Designing a minibinder against ribosomal protein bS6

Our target is bS6, a protein of the small subunit of the bacterial ribosome. The site lies mostly on its strands, which present W45, M92 and V94 among the charged E7, R48 and R90. Loops add F50, A51 and Y52 in one place and L96, D97 and A98 at the end of the chain.

The target sequence is: METRKYEITYIIRPDIEESAKSELVDRFDKILADNGATIADSKDWSTRRFAYPIAKYTEGTYHVVNLTTDSDQALNEFDRLAKFSDDILRHMIVKLDA

We start from this 77-residue minibinder: GEEEDEERERELRRRLPAAAREAAKAKSEREAQEIMQRLLAEVFGPNLSDLSPGRREFWRVSFANLWDLYEQMAASR

Predicted complex (target, then binder):
């Protein structure tokens, strides 16, 4: 069994209400945990302006999650559900340990 | 260290446009992100978990910049 380290970054629309943002973050953290991931850290990294607008937004809040998992299950489910979220503008999954 | 960061920044700037062009040809966003990650691994090394907090922050900034360029190229305009 091999434990893999990942960093997930997703960009949240800038005009989301604080309570809705908190619920979004909690929901996606739970999606990861329910699908076999152990979350080491989940926090806002930065609010950044884009060089190119995304869905009319010129900026967004980058939320970063560091996690470990021994399968692709959590990553695949995150990817699927993030694609359908109206509040997540973009997301990416990075393997930290090569 | 600081000398390594300067070298990585120079190398990244030289390679960023080609990496973004290759990522824009990918058949999925996840494949595109994997291509971008491979470029960054050539610059920052294969094990990002070994980076100090400051070097990890530089990697995040670099990835955000690469992602912006990729999005510009991948947009169907």

The binder has three helices and meets the target with helix 2, helix 3 and the loop between them. Each step edits the template, meaning the best design so far, and is compared with it. None of these binders has been made or assayed, so every structure and every effect on binding is a prediction.

Step 1. We begin with N47L in the binder's loop, and computed binding goes down. N47 only grazes the target's L96, D97 and A98, yet with leucine there the binder can no longer be placed with confidence. The contacts do not explain this, although asparagine can adopt backbone shapes that leucine finds awkward, which may matter in a loop. We keep the starting design.

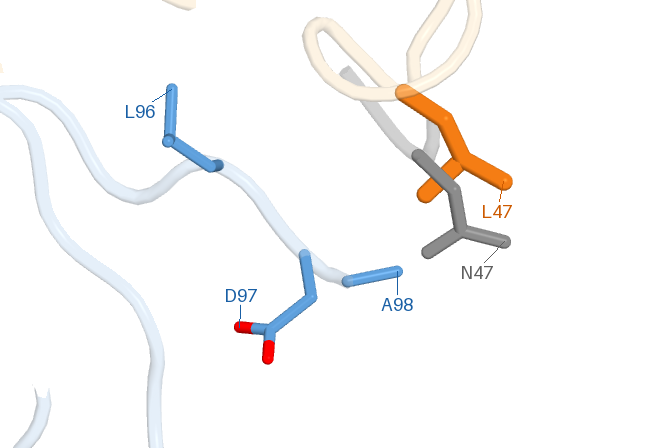
N47L beside the target's L96, D97 and A98, with the old side chain gray, the new one orange and target residues blue, as in all the close-ups. The close-ups each come from a single predicted structure, whose polar contacts are dashed; the text counts only contacts that most of the models share.

Step 2. With E57W and R60E together in helix 3, computed binding goes down sharply. In the template, E57 hydrogen-bonds to the target's W45 and rests against it, while R60 lies against target residues W45 and E7 and forms a salt bridge with the latter. The variant has no reliable pose. A glutamate at 60 would face a like charge, and a tryptophan at 57 cannot accept a hydrogen bond as glutamate does, so either could be responsible. Neither is kept.

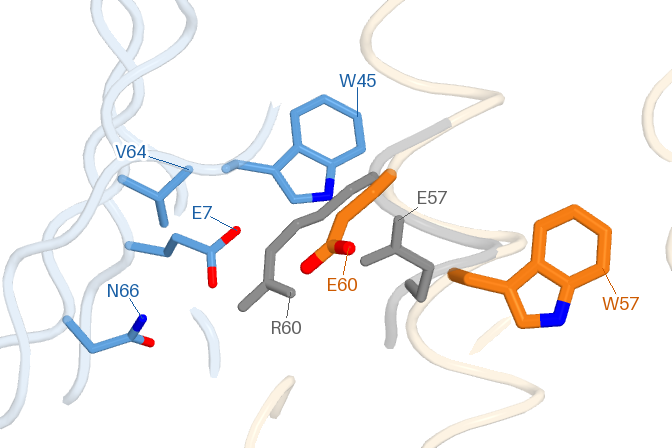
R60E and E57W near the target's E7, W45, V64 and N66, with the variant laid onto the earlier design's pose.

Step 3. S49L in the loop comes with W67F in helix 3, and computed binding goes down a long way. The binder's S49 makes a backbone hydrogen bond with the target's L96, and its W67 lies across the target's R90, H91 and M92. How the variant sits is uncertain. A smaller ring may cover that patch less well, or leucine may disturb the loop, but we cannot separate the two. The template stands.

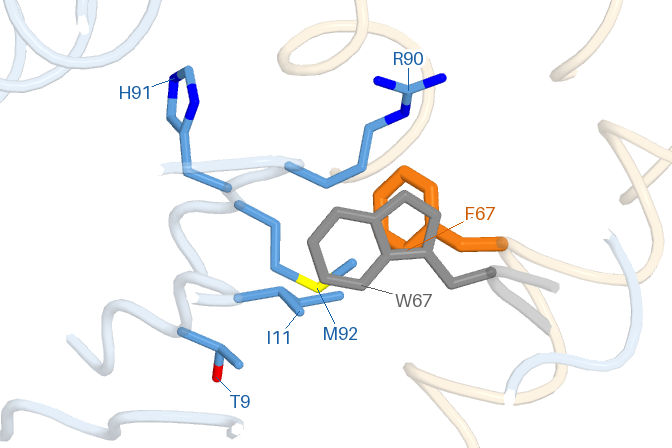
W67F near the target's T9, I11, R90, H91 and M92, with the variant laid onto the earlier design's pose.

Step 4. Next are N47D in the loop and R56A in helix 3, and computed binding goes down. The binder's R56 forms a salt bridge with the target's E7 and a hydrogen bond with its N66, neither of which an alanine side chain can make. The new aspartate could also bring negative charge near the target's D97. Without a dependable pose, both explanations remain guesses, and we drop the pair.

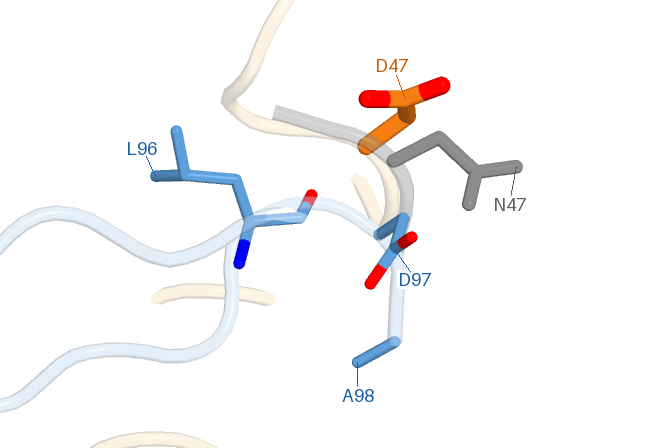
N47D beside the target's L96, D97 and A98.

Step 5. For R60K with E71I, both in helix 3, computed binding goes down steeply. The original residues each hold a salt bridge, R60 to the target's E7 and E71 to the target's R90. Lysine keeps the positive charge but lacks arginine's broad, flat head, and isoleucine has no charge at all. The pose is again uncertain, so we cannot say which loss matters more. The template is unchanged.

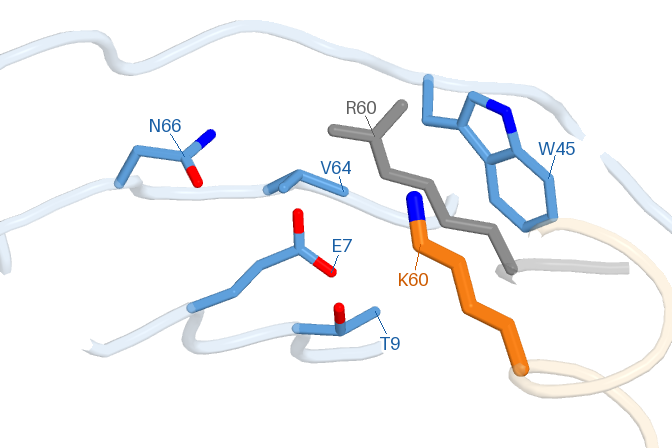
R60K with the target's E7, T9, W45, V64 and N66.

Step 6. We pair R30K in helix 2 with F63L in helix 3, and computed binding goes up by a large margin. Neither residue at binder position 30 has a lasting contact with the target. F63 touches the target's M92 and V94, whereas L63 touches only M92. Meanwhile the binder's Q37 gains contact with target M92 and its W59 with target E7, and its R60 comes near the like-charged K43 of the target. Perhaps the smaller leucine lets its neighbors settle closer, but the edits arrive together and neither can claim the gain alone. Both enter the template.

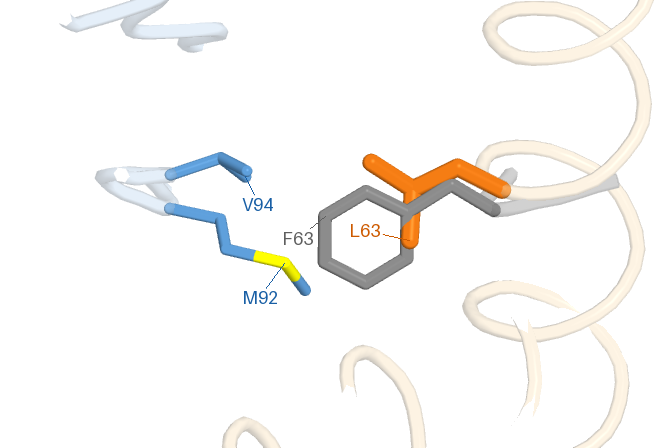
F63L with the target's M92 and V94.

Step 7. With E57Q and D68S in helix 3, computed binding goes down heavily. Q57 still leans on the target's W45 but lacks the glutamate's hydrogen bond. D68 sits against the target's F50 and A51 and hydrogen-bonds to the backbone of A51, while serine merely brushes target residues Y52, I54 and R90. The binder's Q33 and Q37 also lose their packing against target M92. New contacts from binder positions 60 and 64 apparently do not make up for these losses, and we discard both edits.

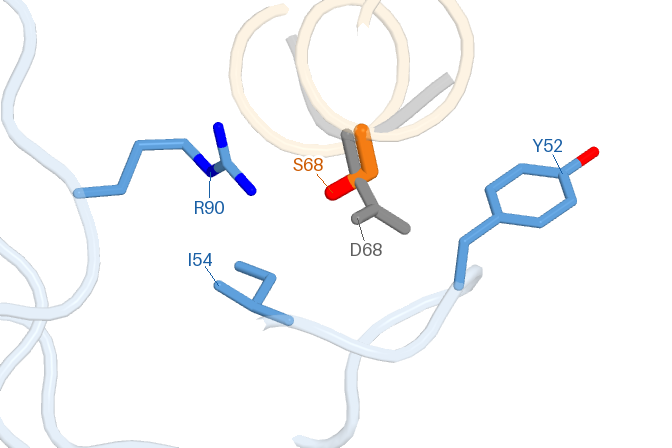
D68S near the target's Y52, I54 and R90, with the old binder laid onto the new pose.

Step 8. Q37I is a single edit in helix 2, and computed binding goes up. The glutamine rests on the target's M92 and V94 and hydrogen-bonds to the backbone of its I93. Isoleucine gives up that bond and keeps both packing partners. The likely lesson is that this greasy patch prefers a nonpolar neighbor: a polar group must shed water to bind, and one hydrogen bond may not repay the cost. I37 joins the template.

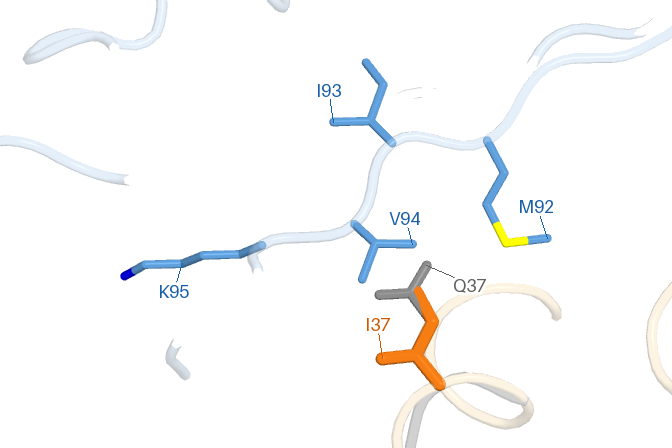
Q37I with the target's M92, I93, V94 and K95.

Step 9. S49A in the loop and D68E in helix 3 leave computed binding about where it is. In the template, S49 now hydrogen-bonds to the target's D97, whereas alanine lies against target L96 and bonds with its backbone. The longer E68 keeps touching the target's F50 and trades its hold on A51 for a salt bridge with target R48 and a hydrogen bond with target Y62. Helix 3 gains some further packing, while the loop loses other bonds to the target's D97 and A98. Gains and losses seem to cancel, and we stay with the template.

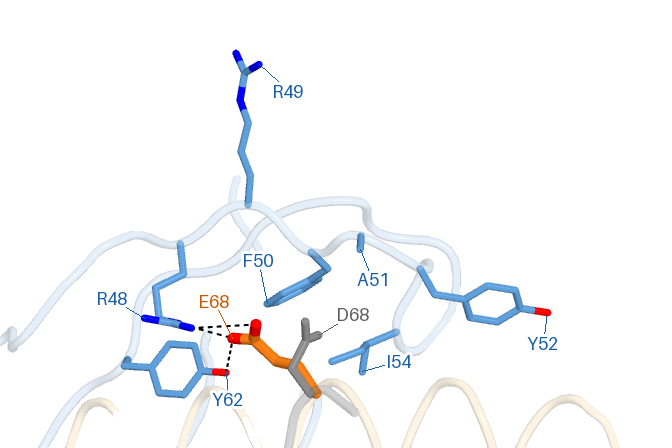
D68E among the target's R48, R49, F50, A51, Y52, I54 and Y62.

Step 10. L48P edits the loop, and computed binding goes down. The binder's L48 rests on the target's L96 and uses its backbone to hydrogen-bond with both L96 and D97. Proline keeps the packing but neither bond, which fits a residue that has no backbone NH and restricts the chain's shape. The binder's N47 and S49 find new bonds to the target's tail, but others are lost, along with the contact between binder I37 and target M92. Leucine stays.

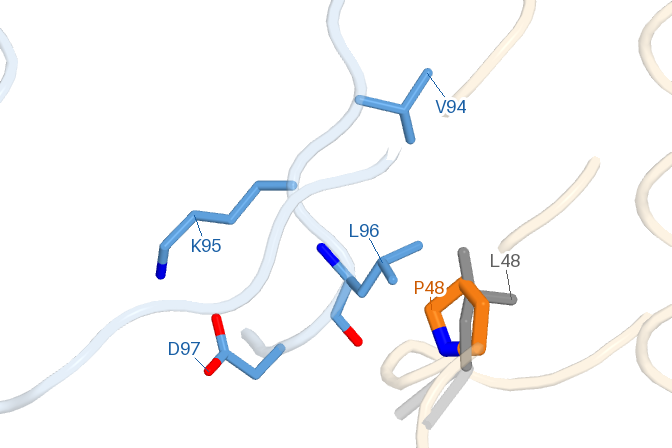
L48P beside the target's V94, K95, L96 and D97.

Step 11. With Q72N, near the end of helix 3, computed binding goes down. Both side chains touch the target's Y52, so the contacts offer no clear explanation. Asparagine is one carbon shorter and less comfortable in a helix, and either property could contribute. We retain glutamine.

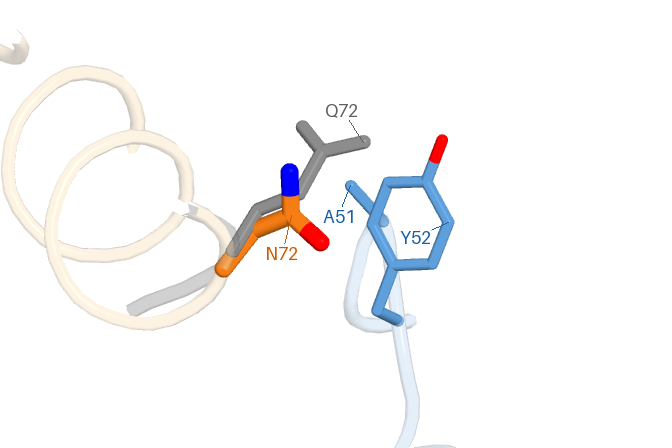
Q72N next to the target's A51 and Y52.

Step 12. V61A and L66A both shrink side chains in helix 3, and computed binding goes down greatly. A61 touches the target's W45 as valine does, and binder position 66 has no lasting target contact in either form. Farther off, the binder's I37 loses target M92 and its W67 loses target T9 and I11, though its E29 gains a salt bridge with target R90. L66 may support the binder's own fold, or the smaller A61 may let the helix shift. Neither edit is carried forward.

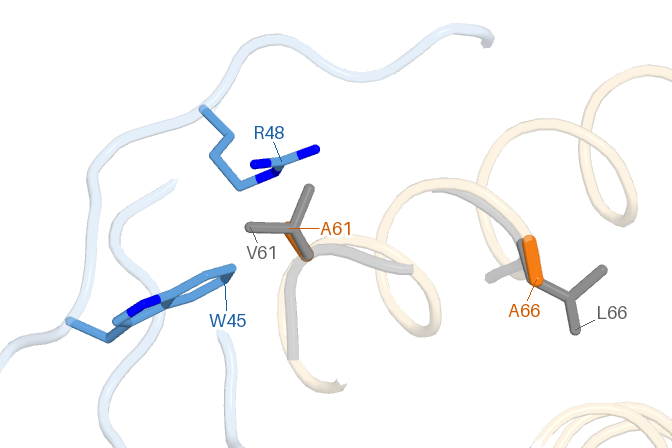
V61A and L66A, shown with the target's W45 and R48.

Step 13. We make R60L by itself in helix 3, and computed binding goes down sharply. Leucine still lies on the target's W45 and no longer brings a positive charge near target K43, but it loses both the packing and the salt bridge with target E7. The binder's loop also lets go of target D97. Taken with steps 2 and 5, this suggests that position 60 needs arginine's combination of reach, charge and flat surface. R60 remains.

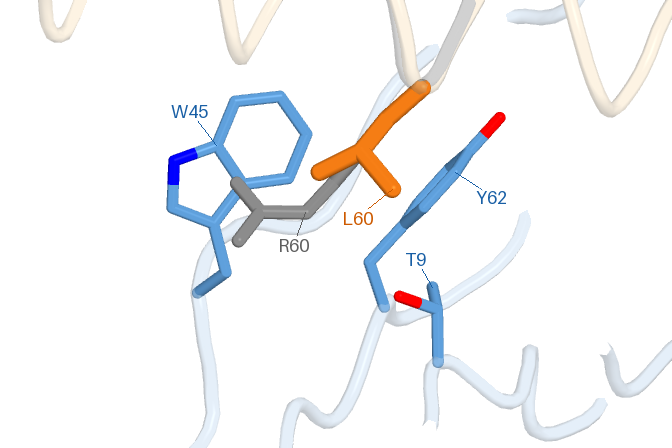
R60L near the target's T9, W45 and Y62, with the old binder laid onto the new pose.

Step 14. With E57M alone in helix 3, computed binding goes down. Methionine keeps the contact with the target's W45 but not the hydrogen bond. The binder's L48 and S49 lose their bonds to target D97, although new ones form at its S49, W59 and R60. Since the glutamine of step 7 also packs without bonding, we can infer that glutamate offers W45 something that contact alone does not. We keep E57.

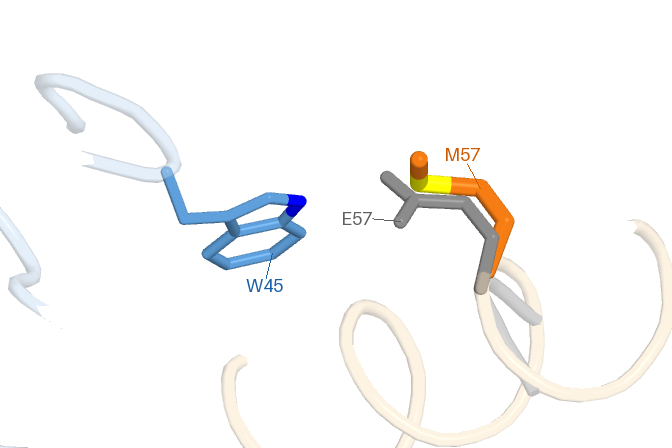
E57M against the target's W45.

Step 15. S52P in the loop accompanies A64V in helix 3, and computed binding goes down a long way. Binder position 52 makes no consistent target contact either way. A64 fits against the target's W45 and R48, and valine adds target Y62, but the binder's W67 loses that same tyrosine and its R60 stops packing against target E7. Valine may crowd a tight spot, or proline may redirect the loop. We take neither.

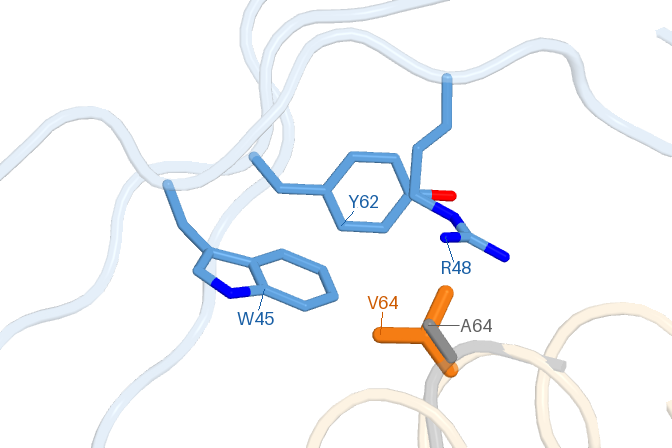
A64V with the target's W45, R48 and Y62.

Step 16. For L63S with A75R, both in helix 3, computed binding goes down steeply. In the template, L63 touches the target's M92 and A75 touches the target's Y52, but the variant cannot be placed reliably. Serine would put a small polar group on a nonpolar patch, and arginine would add bulk and charge beside the tyrosine. Either might be costly, and the template holds.

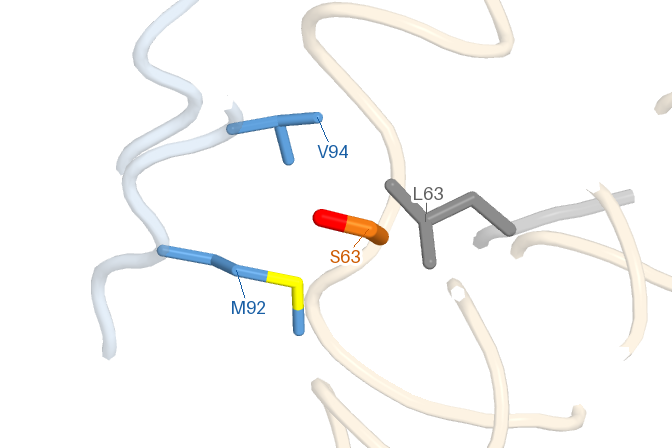
L63S near the target's M92 and V94, with the variant laid onto the earlier design's pose.

Step 17. Q72E in helix 3 leaves computed binding essentially level. Glutamate keeps the contact with the target's Y52 and adds one with its A51. Set beside the shorter asparagine of step 11, this suggests that length matters more than charge here. With no clear gain, Q72 stays.

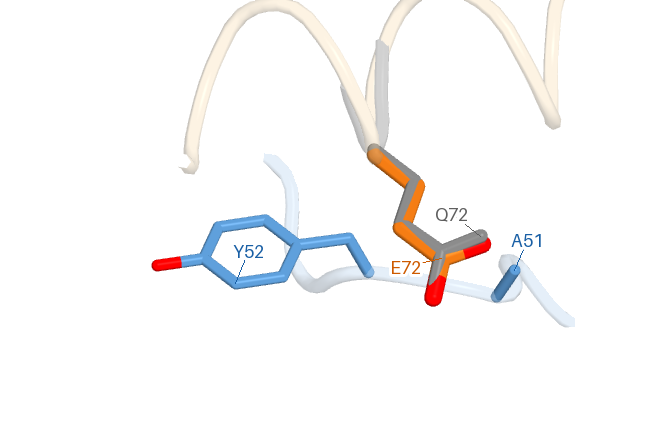
Q72E next to the target's A51 and Y52.

Step 18. With E6A in helix 1 and N65Q in helix 3, computed binding hardly moves. Binder position 6 does not engage the target in either form. N65 hydrogen-bonds to the target's R48, which glutamine only skims, and the binder's L48 loses its bond to target D97. Those two bonds look dispensable in this setting, unless the alanine hides their cost. We leave the template as it is.

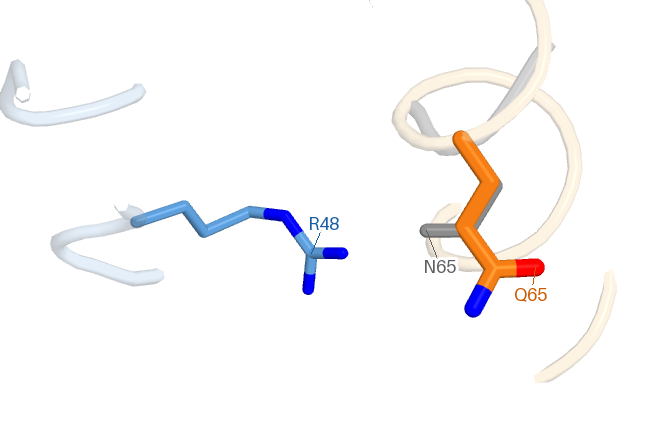
N65Q beside the target's R48.

Step 19. P46L in the loop comes with L63I in helix 3, and computed binding goes down heavily. The backbone of P46 hydrogen-bonds with that of the target's A98, which leucine scarcely reaches. The binder's L48 and S49 lose their bonds to target D97, while its S49 and R60 gain bonds to target L96 and N66, respectively. I63 still touches the target's M92. The loop may depend on proline's stiffness, or isoleucine's branching may fit the helix poorly, and we drop both edits.

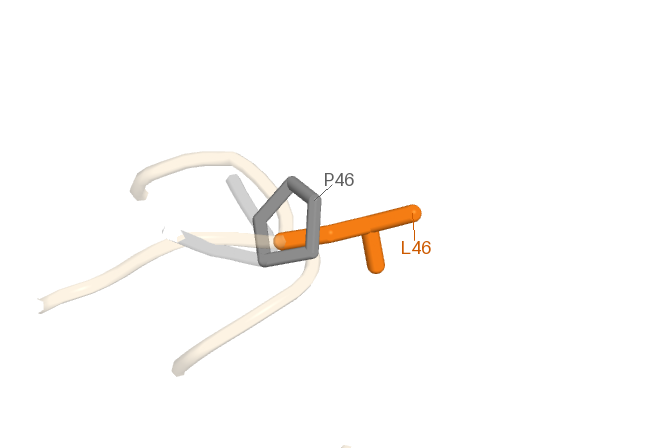
P46L in the binder, with no target residue close enough to be drawn.

The best design overall is therefore the template from step 8. It carries R30K, Q37I and F63L, its modelled interface is confident, and its computed binding is far above that of the start.

Its sequence is: GEEEDEERERELRRRLPAAAREAAKAKSEKEAQEIMIRLLAEVFGPNLSDLSPGRREFWRVSLANLWDLYEQMAASR

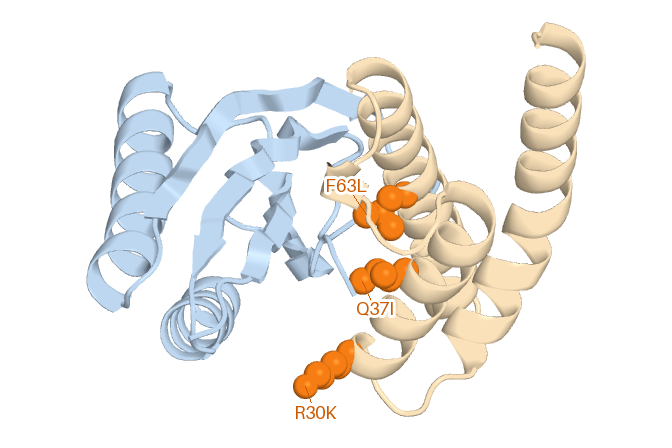
The whole final complex, with the target pale blue, the binder pale orange and the side chains that differ from the start as orange spheres.

So what does bS6 want from a binder? Over the target's M92 and V94, the predictions favor medium-sized nonpolar side chains: isoleucine at binder position 37, and leucine at 63, whose gain comes together with K30. Around the target's E7 and W45, they favor arginine at 60 and glutamate at 57, each supported by a single edit. Paired edits give weaker support to the binder's R56 and E71, which form salt bridges with target E7 and R90, to its V61 and small A64 against target W45, and to its broad W67 over target R90, H91 and M92.

Along the target's tail, from L96 to A98, the predictions favor a loop that keeps P46, N47 and L48 and can hydrogen-bond through its backbone. Near the target's F50, A51 and Y52, they favor an acidic side chain at binder position 68 and glutamine or glutamate at 72. They argue against proline at 48, leucine at 47, a shorter side chain at 72, and nonpolar replacements at 57 or 60 that keep the packing on the target's W45 but give up the polar bonds.